The target is a helix-turn-helix transcriptional regulator from Elizabethkingia.

Target sequence: MSIKDRYISLRDEKGVTNYVVSDNTGIQSSSLGRLEKGQVKHPSEKTIAALAKFFDVNEDWLRTGNGEKRDDMKKSDLYKIVYAATMDALRDFNKDRIKDKTK

Starting nanobody, numbered sequentially along the chain: EVQLVESGGGVVQPGGSLRLSCAASGFTISNYALYWYRQAAGIERELIARIFVLDRTNYVDSVKGRFTISRDNSENTMYLQMNSLRAEDTGLYYCAKLKDGPIGDPGDFIWGQGTLVTVSS

In silico complex, binder last:
Amino acid sequence: MSIKDRYISLRDEKGVTNYVVSDNTGIQSSSLGRLEKGQVKHPSEKTIAALAKFFDVNEDWLRTGNGEKRDDMKKSDLYKIVYAATMDALRDFNKDRIKDKTK
Amino acid sequence: EVQLVESGGGVVQPGGSLRLSCAASGFTISNYALYWYRQAAGIERELIARIFVLDRTNYVDSVKGRFTISRDNSENTMYLQMNSLRAEDTGLYYCAKLKDGPIGDPGDFIWGQGTLVTVSS
Repeated sequence: MSIKDRYISLRDEKGVTNYVVSDNTGIQSSSLGRLEKGQVKHPSEKTIAALAKFFDVNEDWLRTGNGEKRDDMKKSDLYKIVYAATMDALRDFNKDRIKDKTK
Repeated sequence: EVQLVESGGGVVQPGGSLRLSCAASGFTISNYALYWYRQAAGIERELIARIFVLDRTNYVDSVKGRFTISRDNSENTMYLQMNSLRAEDTGLYYCAKLKDGPIGDPGDFIWGQGTLVTVSS
């Protein structure tokens, strides 16, 4: 699945036009048109960040198709809570740190 | 349900300052652009400022340098800091969000109720 396919799927999922995407992100509609036509293989970091924020998806997934499309529902909040609790418990046994679950 | 509630309007002298708030519910403001509009008596509602995702901002010339749009994502609230106020800034101030949904939905924006700003000498 290419980045154009991921963009189109996100737009269809949210039920919006390139106009609505442009108005929310500040990305020119012509640039979104080129993206959906496969004419842009590597959008700028700013474009990826803005699209990922608007569609509420992970940047790495949008950019490459790799990893999770989204964190689990409310996962970032739960991750902070679980991480803090886990680090507290592990202080009693050893010094090794638990790897962060996010990419 | 998406709702926007403006507050912070009042009466102020020319050259004064006010800070408007737009408290949002039913959506996460950091995922969307947000807008400030104003409406003087007998005039159509006009866009004055907007903030895009990732907080890039845009202003009309008449307020540029005097007004600052911002948001606090942890409070789900947008602000408009208005400095060097003039009589021409008198009006009803609205915050707005574009509707999500199918292409061509009636009404492009969800509006708050408005907050009145009066600049009088």

All structures and outcomes here are computed predictions, and none has been measured.

## Variant 1: L98P

L98, in the binder's CDR3 loop, rests against the target's D23. With the starting design as the template, what does the swap L98P do?

Result: The modelled interface deteriorates, and no reliable pose emerges. Proline has a shorter reach than leucine and restricts the backbone, which this template may be unable to absorb. L98 stays.

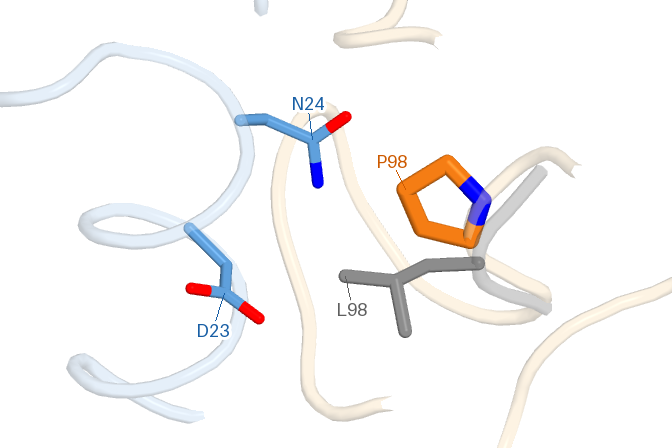
L98P laid onto the template's pose, with the old side chain gray, the new one orange, and target residues D23 and N24 blue. Throughout, dashed lines are the polar contacts of just the one model drawn; the discussion ignores those that don't recur across predictions.

## Variant 2: L54F

In CDR2, L54 lies against A49, A50 and K53 on a target helix. How does the larger, aromatic side chain of L54F fare?

Result: The modelled interface deteriorates, so the swap is dropped. The binder cannot be placed with confidence, perhaps because a rigid ring fits poorly against the helix.

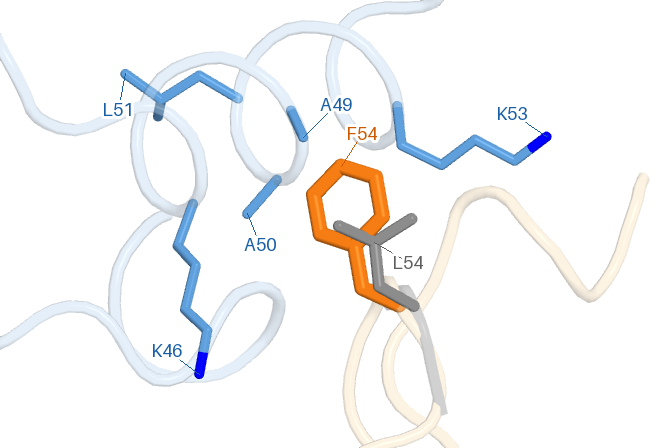
L54F overlaid on the template's pose, near target residues A49, A50 and K53.

## Variant 3: F52Y

The ring of F52, also in CDR2, covers the target's D23, T25 and G26. What happens when F52Y adds a hydroxyl?

Result: The modelled interface is essentially unchanged. Tyrosine covers the same residues, suggesting that the ring does the work. The template keeps F52.

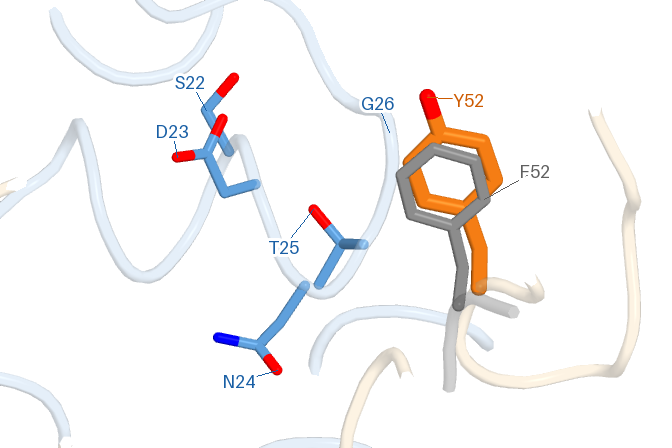
F52Y beside target residues D23, T25 and G26.

## Variant 4: D100I

D100 in CDR3 forms a salt bridge with the target's K14. What follows when D100I trades that charge for a branched hydrocarbon?

Result: The modelled interface improves, and this variant becomes the template. I100 lies against the target's K14, V16 and F54. Together with lysine's long carbon chain, V16 and F54 offer a greasy patch, and covering it probably outweighs the lost ion pair.

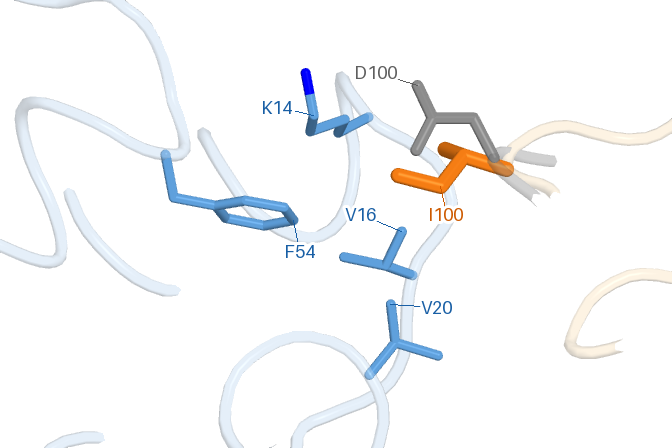
D100I among target residues K14, V16, V20 and F54.

## Variant 5: L98P

The binder's L98 still touches the target's D23. What does L98P do now that I100 is nearby?

Result: The modelled interface deteriorates sharply, with no dependable pose. I100 evidently cannot make up for whatever proline costs this loop in packing or shape. The template stands.

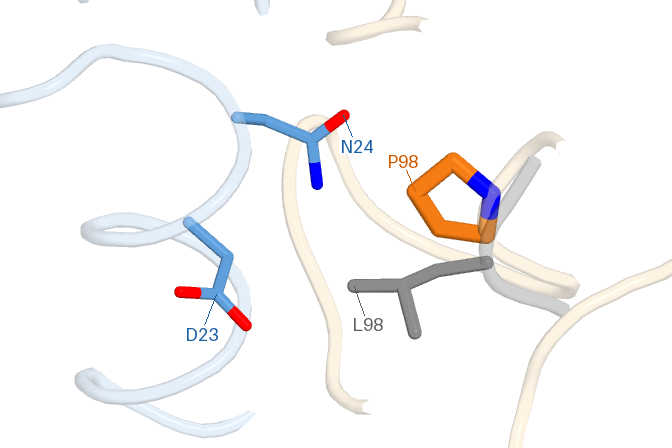
L98P placed on the template's pose, beside target residues D23 and N24.

## Variant 6: R50Q

In the template, R50 of CDR2 makes a salt bridge to the target's D23. What comes of R50Q, which is polar but neutral?

Result: There is a large deterioration in the modelled interface, and the binder's placement becomes uncertain. Glutamine is shorter and cannot balance the acid's charge, so the salt bridge probably matters. R50 is retained.

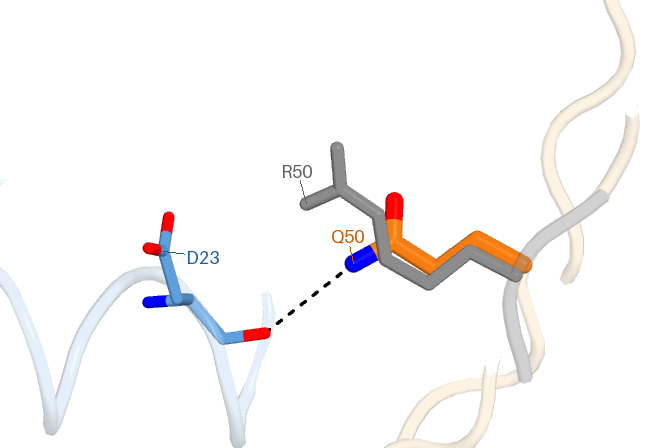
R50Q beside target residue D23.

## Variant 7: V53E+L54V+R56L

The binder's V53 shares a backbone hydrogen bond with target N24 and nestles among N24, T25, A50, K53 and F54. Its neighbour L54 touches target A49, A50 and K53, while R56 hydrogen-bonds to the backbone of target G26. How does CDR2 respond to V53E+L54V+R56L?

Result: The modelled interface deteriorates badly, and none of the swaps is kept. No trustworthy pose is found. Burying glutamate's charge in valine's largely nonpolar niche is a plausible cause, but the three effects cannot be separated.

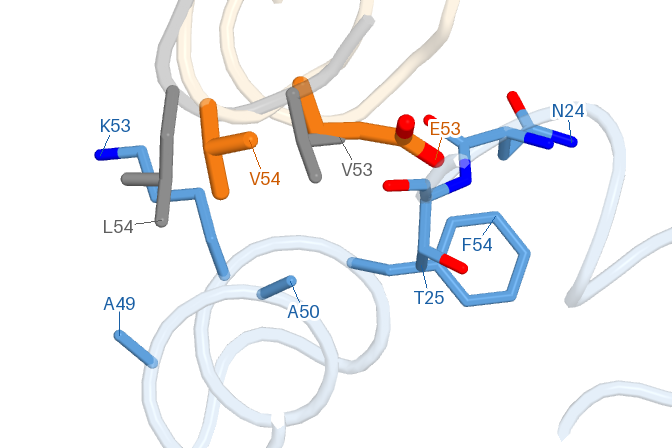
V53E and L54V superimposed on the template's pose, near target residues N24, T25, A49, A50, K53 and F54.

## Variant 8: R56D+I103K+D105G

The binder's R56 bonds to the backbone of target G26, whereas I103 and D105 in CDR3 make no lasting contact. What is the effect of R56D+I103K+D105G?

Result: The modelled interface improves, and all three swaps enter the template. D56 forms a salt bridge with target K46. K103 grazes target T17, G105 grazes T17 and V20, and between them the unchanged G104 now hydrogen-bonds to T17 through its backbone. Meanwhile L54 loses its contact with target K53, and I100 with target F54. The gain could come from the new charge pair, a resettled CDR3, or both.

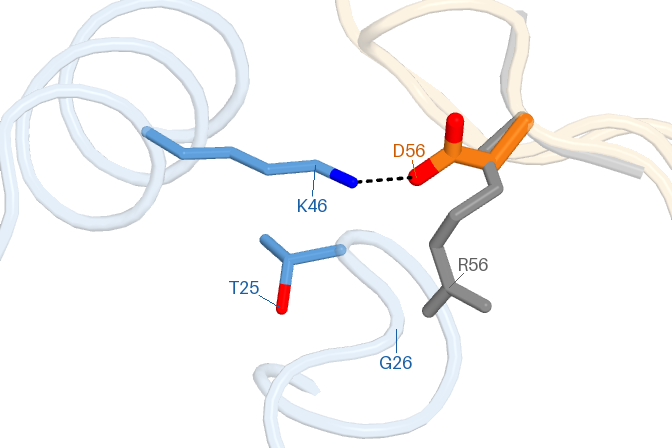
R56D with target residues T25, G26 and K46.

## Variant 9: L98P

In this template too, the binder's L98 leans on target D23. How does L98P fare alongside the altered CDR2 and CDR3?

Result: This time the modelled interface holds about level. P98 touches target D23 and N24. The binder's Y35 gains a hydrogen bond to the D23 backbone and I100 regains target F54, while G104 loses its bond to the backbone of target T17. The added contacts of this template may let it tolerate proline, so a swap's cost depends on its background. L98 is kept.

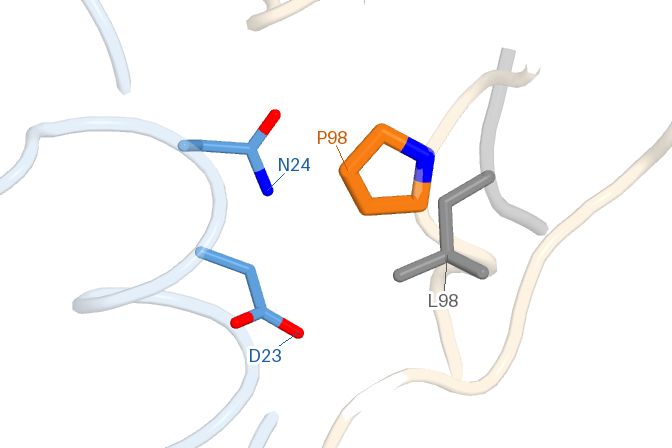
L98P next to target residues D23 and N24.

## Variant 10: V53G

The binder's V53 bonds backbone to backbone with target N24, and its side chain meets T25, A50 and K53. What happens when V53G removes that side chain?

Result: The modelled interface deteriorates severely. The binder adopts a different pose, in which G53 has no lasting contact. Valine probably both fills the niche and steadies the backbone for its hydrogen bond. It stays in the template.

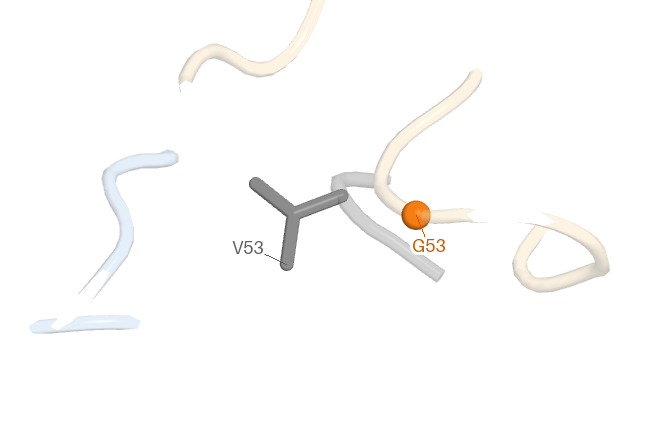
V53G with the old binder laid onto the new pose, and no target residue close enough to draw.

## Variant 11: Y32E+V53F+I100W

Y32 in CDR1 hydrogen-bonds to target K14 and lies against K14 and F54. The binder's V53 occupies its niche by target N24, T25, A50 and K53, and I100 touches target V16. What does Y32E+V53F+I100W bring?

Result: A steep deterioration of the modelled interface leaves the template as it is. With no credible pose, the cause is uncertain. Phenylalanine may overfill valine's niche, though the new charge at 32 or the bulk at 100 could contribute.

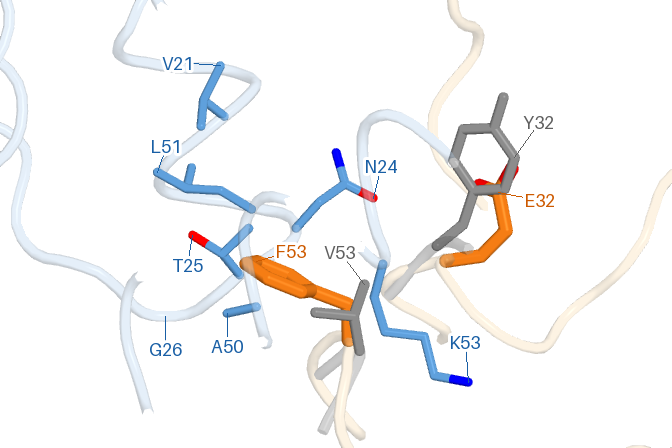
V53F and Y32E laid onto the template's pose, near target residues N24, T25, A50 and K53.

## Variant 12: L54F

The binder's L54 now sits against target K46, A49 and A50. How does L54F behave in this setting?

Result: The modelled interface deteriorates heavily, again without a reliable pose. A loss on two templates suggests that this helix face accommodates leucine better than a broad ring. L54 remains.

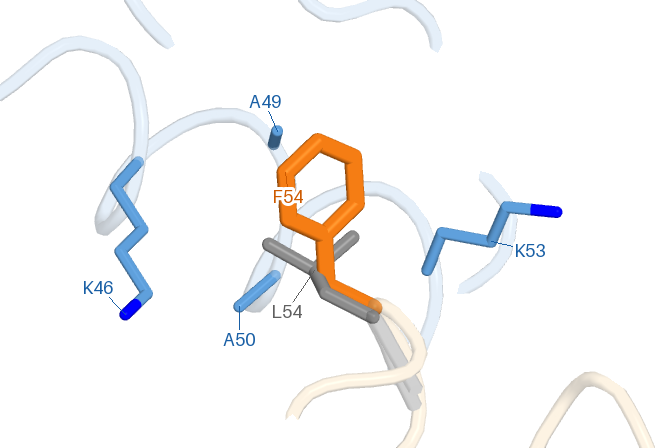
L54F beside target residues K46, A49, A50 and K53.

## Variant 13: Y32D

The binder's Y32 contacts target K14 and F54, with a hydrogen bond to K14. What if Y32D puts a small acid there?

Result: Little changes in the quality of the modelled interface. D32 only brushes target N24 and F54, while the binder's L54 regains target K53. Tyrosine's contacts seem either modest in value or readily offset. The swap is not adopted.

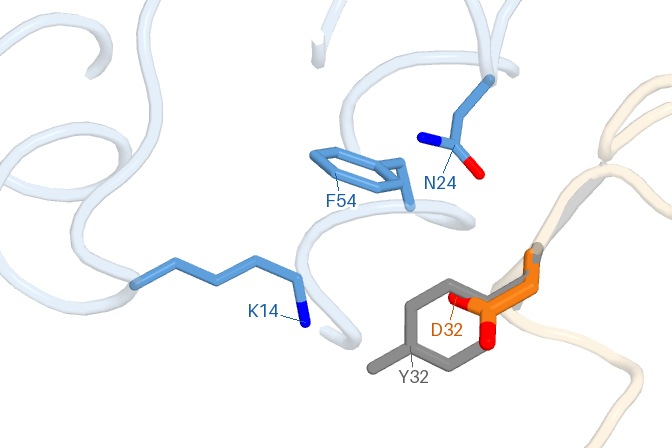
Y32D with target residues K14, N24 and F54.

## Variant 14: Y32V

Y32V replaces the same tyrosine, the partner of target K14 and F54, with a small nonpolar residue. How does that compare with the template?

Result: The modelled interface comes out about even, and Y32 stays. V32 makes only glancing contact with target N24. The binder's L54 picks up target K53, while N31 in CDR1 loses its hydrogen bond to that residue's backbone. Position 32 appears tolerant of quite different chemistries.

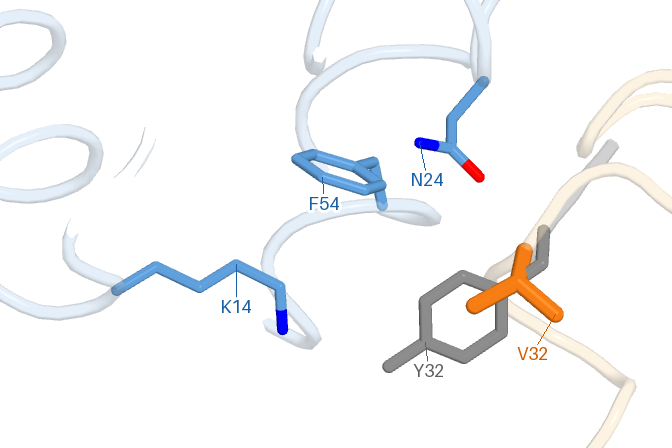
Y32V with target residues K14, N24 and F54.

## Variant 15: G104E

G104 in CDR3 hydrogen-bonds to target T17 through its backbone. What does adding an acidic side chain with G104E do?

Result: The modelled interface deteriorates, and the swap is set aside. E104 scarcely reaches T17, while the binder's Y35 gains a bond to the backbone of target D23. The T17 bonds are gone, but the contacts alone do not establish the cause. A charged side chain may simply suit this spot poorly.

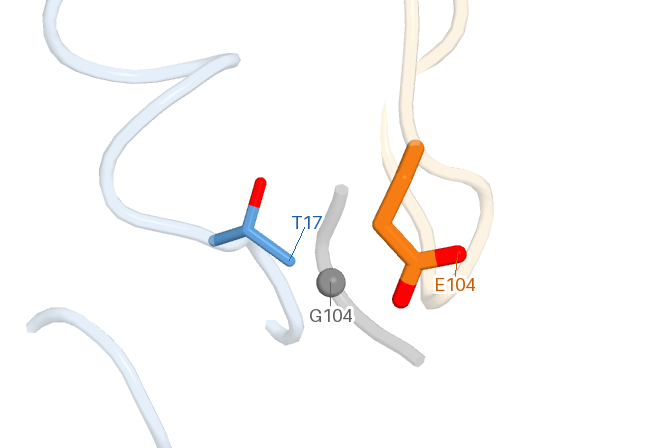
G104E near target residue T17, with the old binder laid onto the new pose.

## Variant 16: D56E+G104S+P106D

The binder's D56 pairs with target K46, G104 bonds to target T17, and P106 rests on target Y19. Where does D56E+G104S+P106D lead?

Result: It leads to a deterioration in the modelled interface, so the template is unchanged. E56 keeps the salt bridge and Y35 gains its bond to target D23, but neither S104 nor D106 holds a steady contact. The CDR3 swaps are thus the likelier cause, though neither is tested alone.

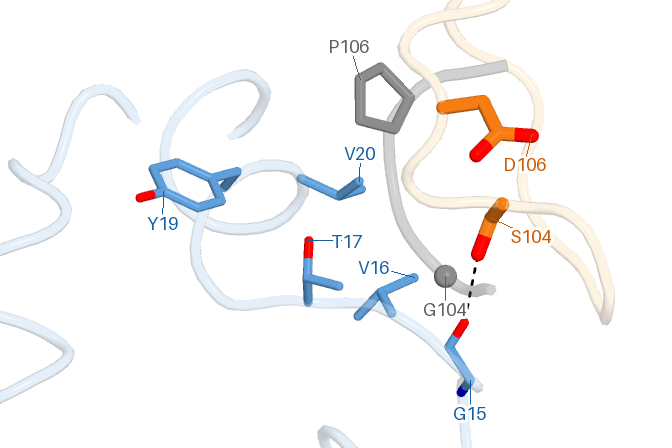
G104S and P106D near target residues V16, T17, Y19 and V20.

## Variant 17: V53T

The binder's V53 bonds to the backbone of target N24 and touches T25, A50 and K53. What happens when V53T keeps the shape but exchanges a methyl for a hydroxyl?

Result: The modelled interface deteriorates greatly, and V53 is retained. T53 keeps the backbone bond, touches target N24 and F54, and adds a hydrogen bond to the A50 backbone, but valine's packing against T25, A50 and K53 is lost. The new bond probably cannot repay both that loss and the cost of stripping water from a hydroxyl.

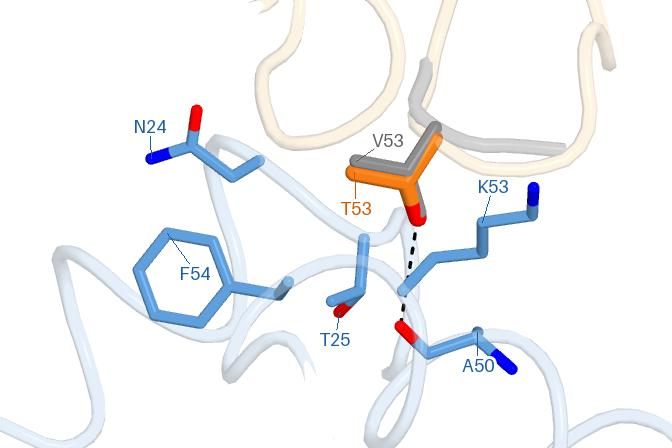
V53T among target residues N24, T25, A50, K53 and F54.

## Variant 18: I100Y

The binder's I100 lies against target V16. What difference does the aromatic ring of I100Y make?

Result: The modelled interface neither improves nor deteriorates appreciably. Y100 reaches target V20 as well as V16, so the patch seems to have room for a ring without rewarding it. The template keeps I100.

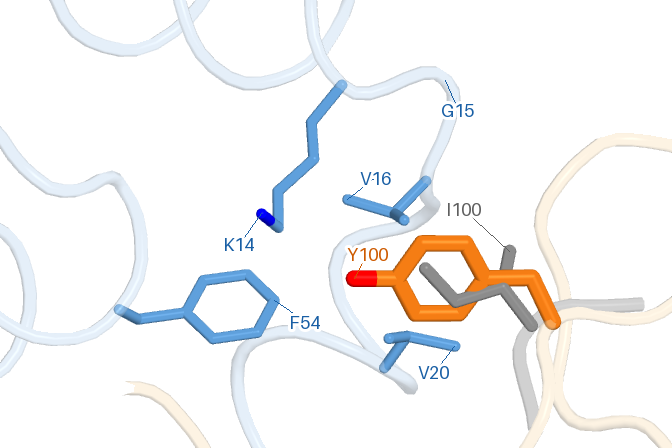
I100Y near target residues K14, V16, V20 and F54.

## Variant 19: G104Y

The binder's G104 has no side chain, and its backbone bonds to target T17. What follows when G104Y installs a large aromatic one?

Result: The modelled interface improves, and the variant becomes the template. Y104 has no persistent target contact and the T17 bonds disappear, while the binder's Y35 gains its bond to the backbone of target D23. That bond also appears with G104E, so the contacts do not explain the gain. An effect on loop shape is one possibility.

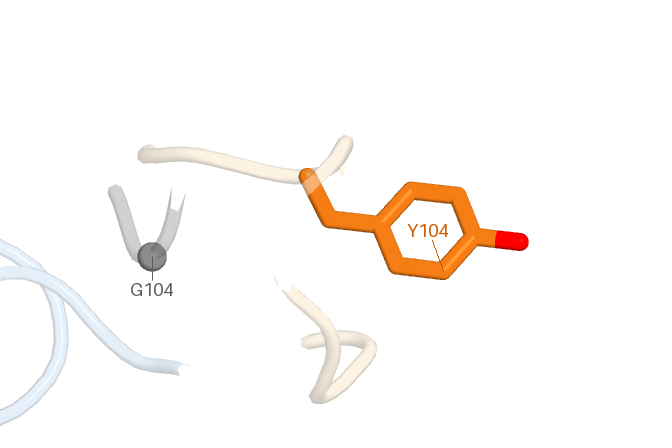
G104Y with the old binder laid onto the new pose, and no target residue near enough to draw.

## What the target wants from a binder

The best design overall carries R56D+D100I+I103K+G104Y+D105G. Its interface is confidently predicted and greatly improved over the start.

Final sequence: EVQLVESGGGVVQPGGSLRLSCAASGFTISNYALYWYRQAAGIERELIARIFVLDDTNYVDSVKGRFTISRDNSENTMYLQMNSLRAEDTGLYYCAKLKIGPKYGPGDFIWGQGTLVTVSS

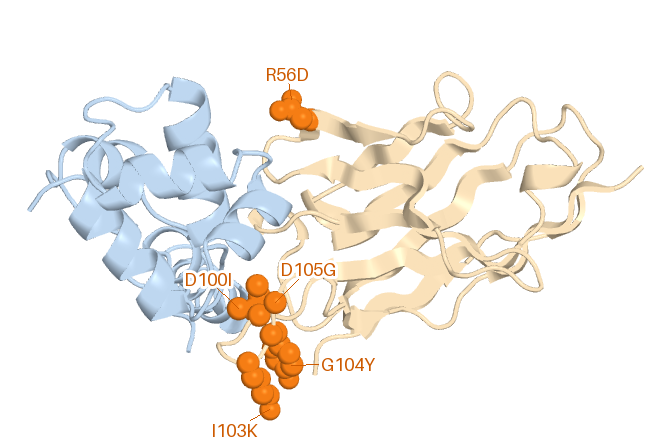
The whole final complex, with the target pale blue, the binder pale orange, and side chains that differ from the start as orange spheres.

The predictions favor a closely fitted CDR2. Binder position 53 calls for a compact nonpolar side chain, valine here, seated among target T25, A50, K53 and F54 with its backbone bonded to N24. Around it they favor leucine at 54 against target A49 and A50, phenylalanine or tyrosine at 52, and arginine over glutamine at 50, although the salt bridge from R50 to target D23 is not evident in the final model. An acid at 56 pairs with target K46, but its benefit is seen only alongside other swaps.

In CDR3, the models prefer isoleucine or tyrosine to aspartate at 100, facing the patch around target V16. They also favor tyrosine at 104, for unclear reasons, and the best design retains P106 on target Y19. In CDR1, the binder's N31, A33 and Y35 hydrogen-bond to target K53, N24 and D23 respectively but go untested, while position 32 is forgiving.

The predictions argue against glycine or threonine at 53, and less directly against charge or bulk there. They also disfavor phenylalanine at 54 and glutamate at 104. Proline at 98 is at best neutral, and costly on the less favorable templates.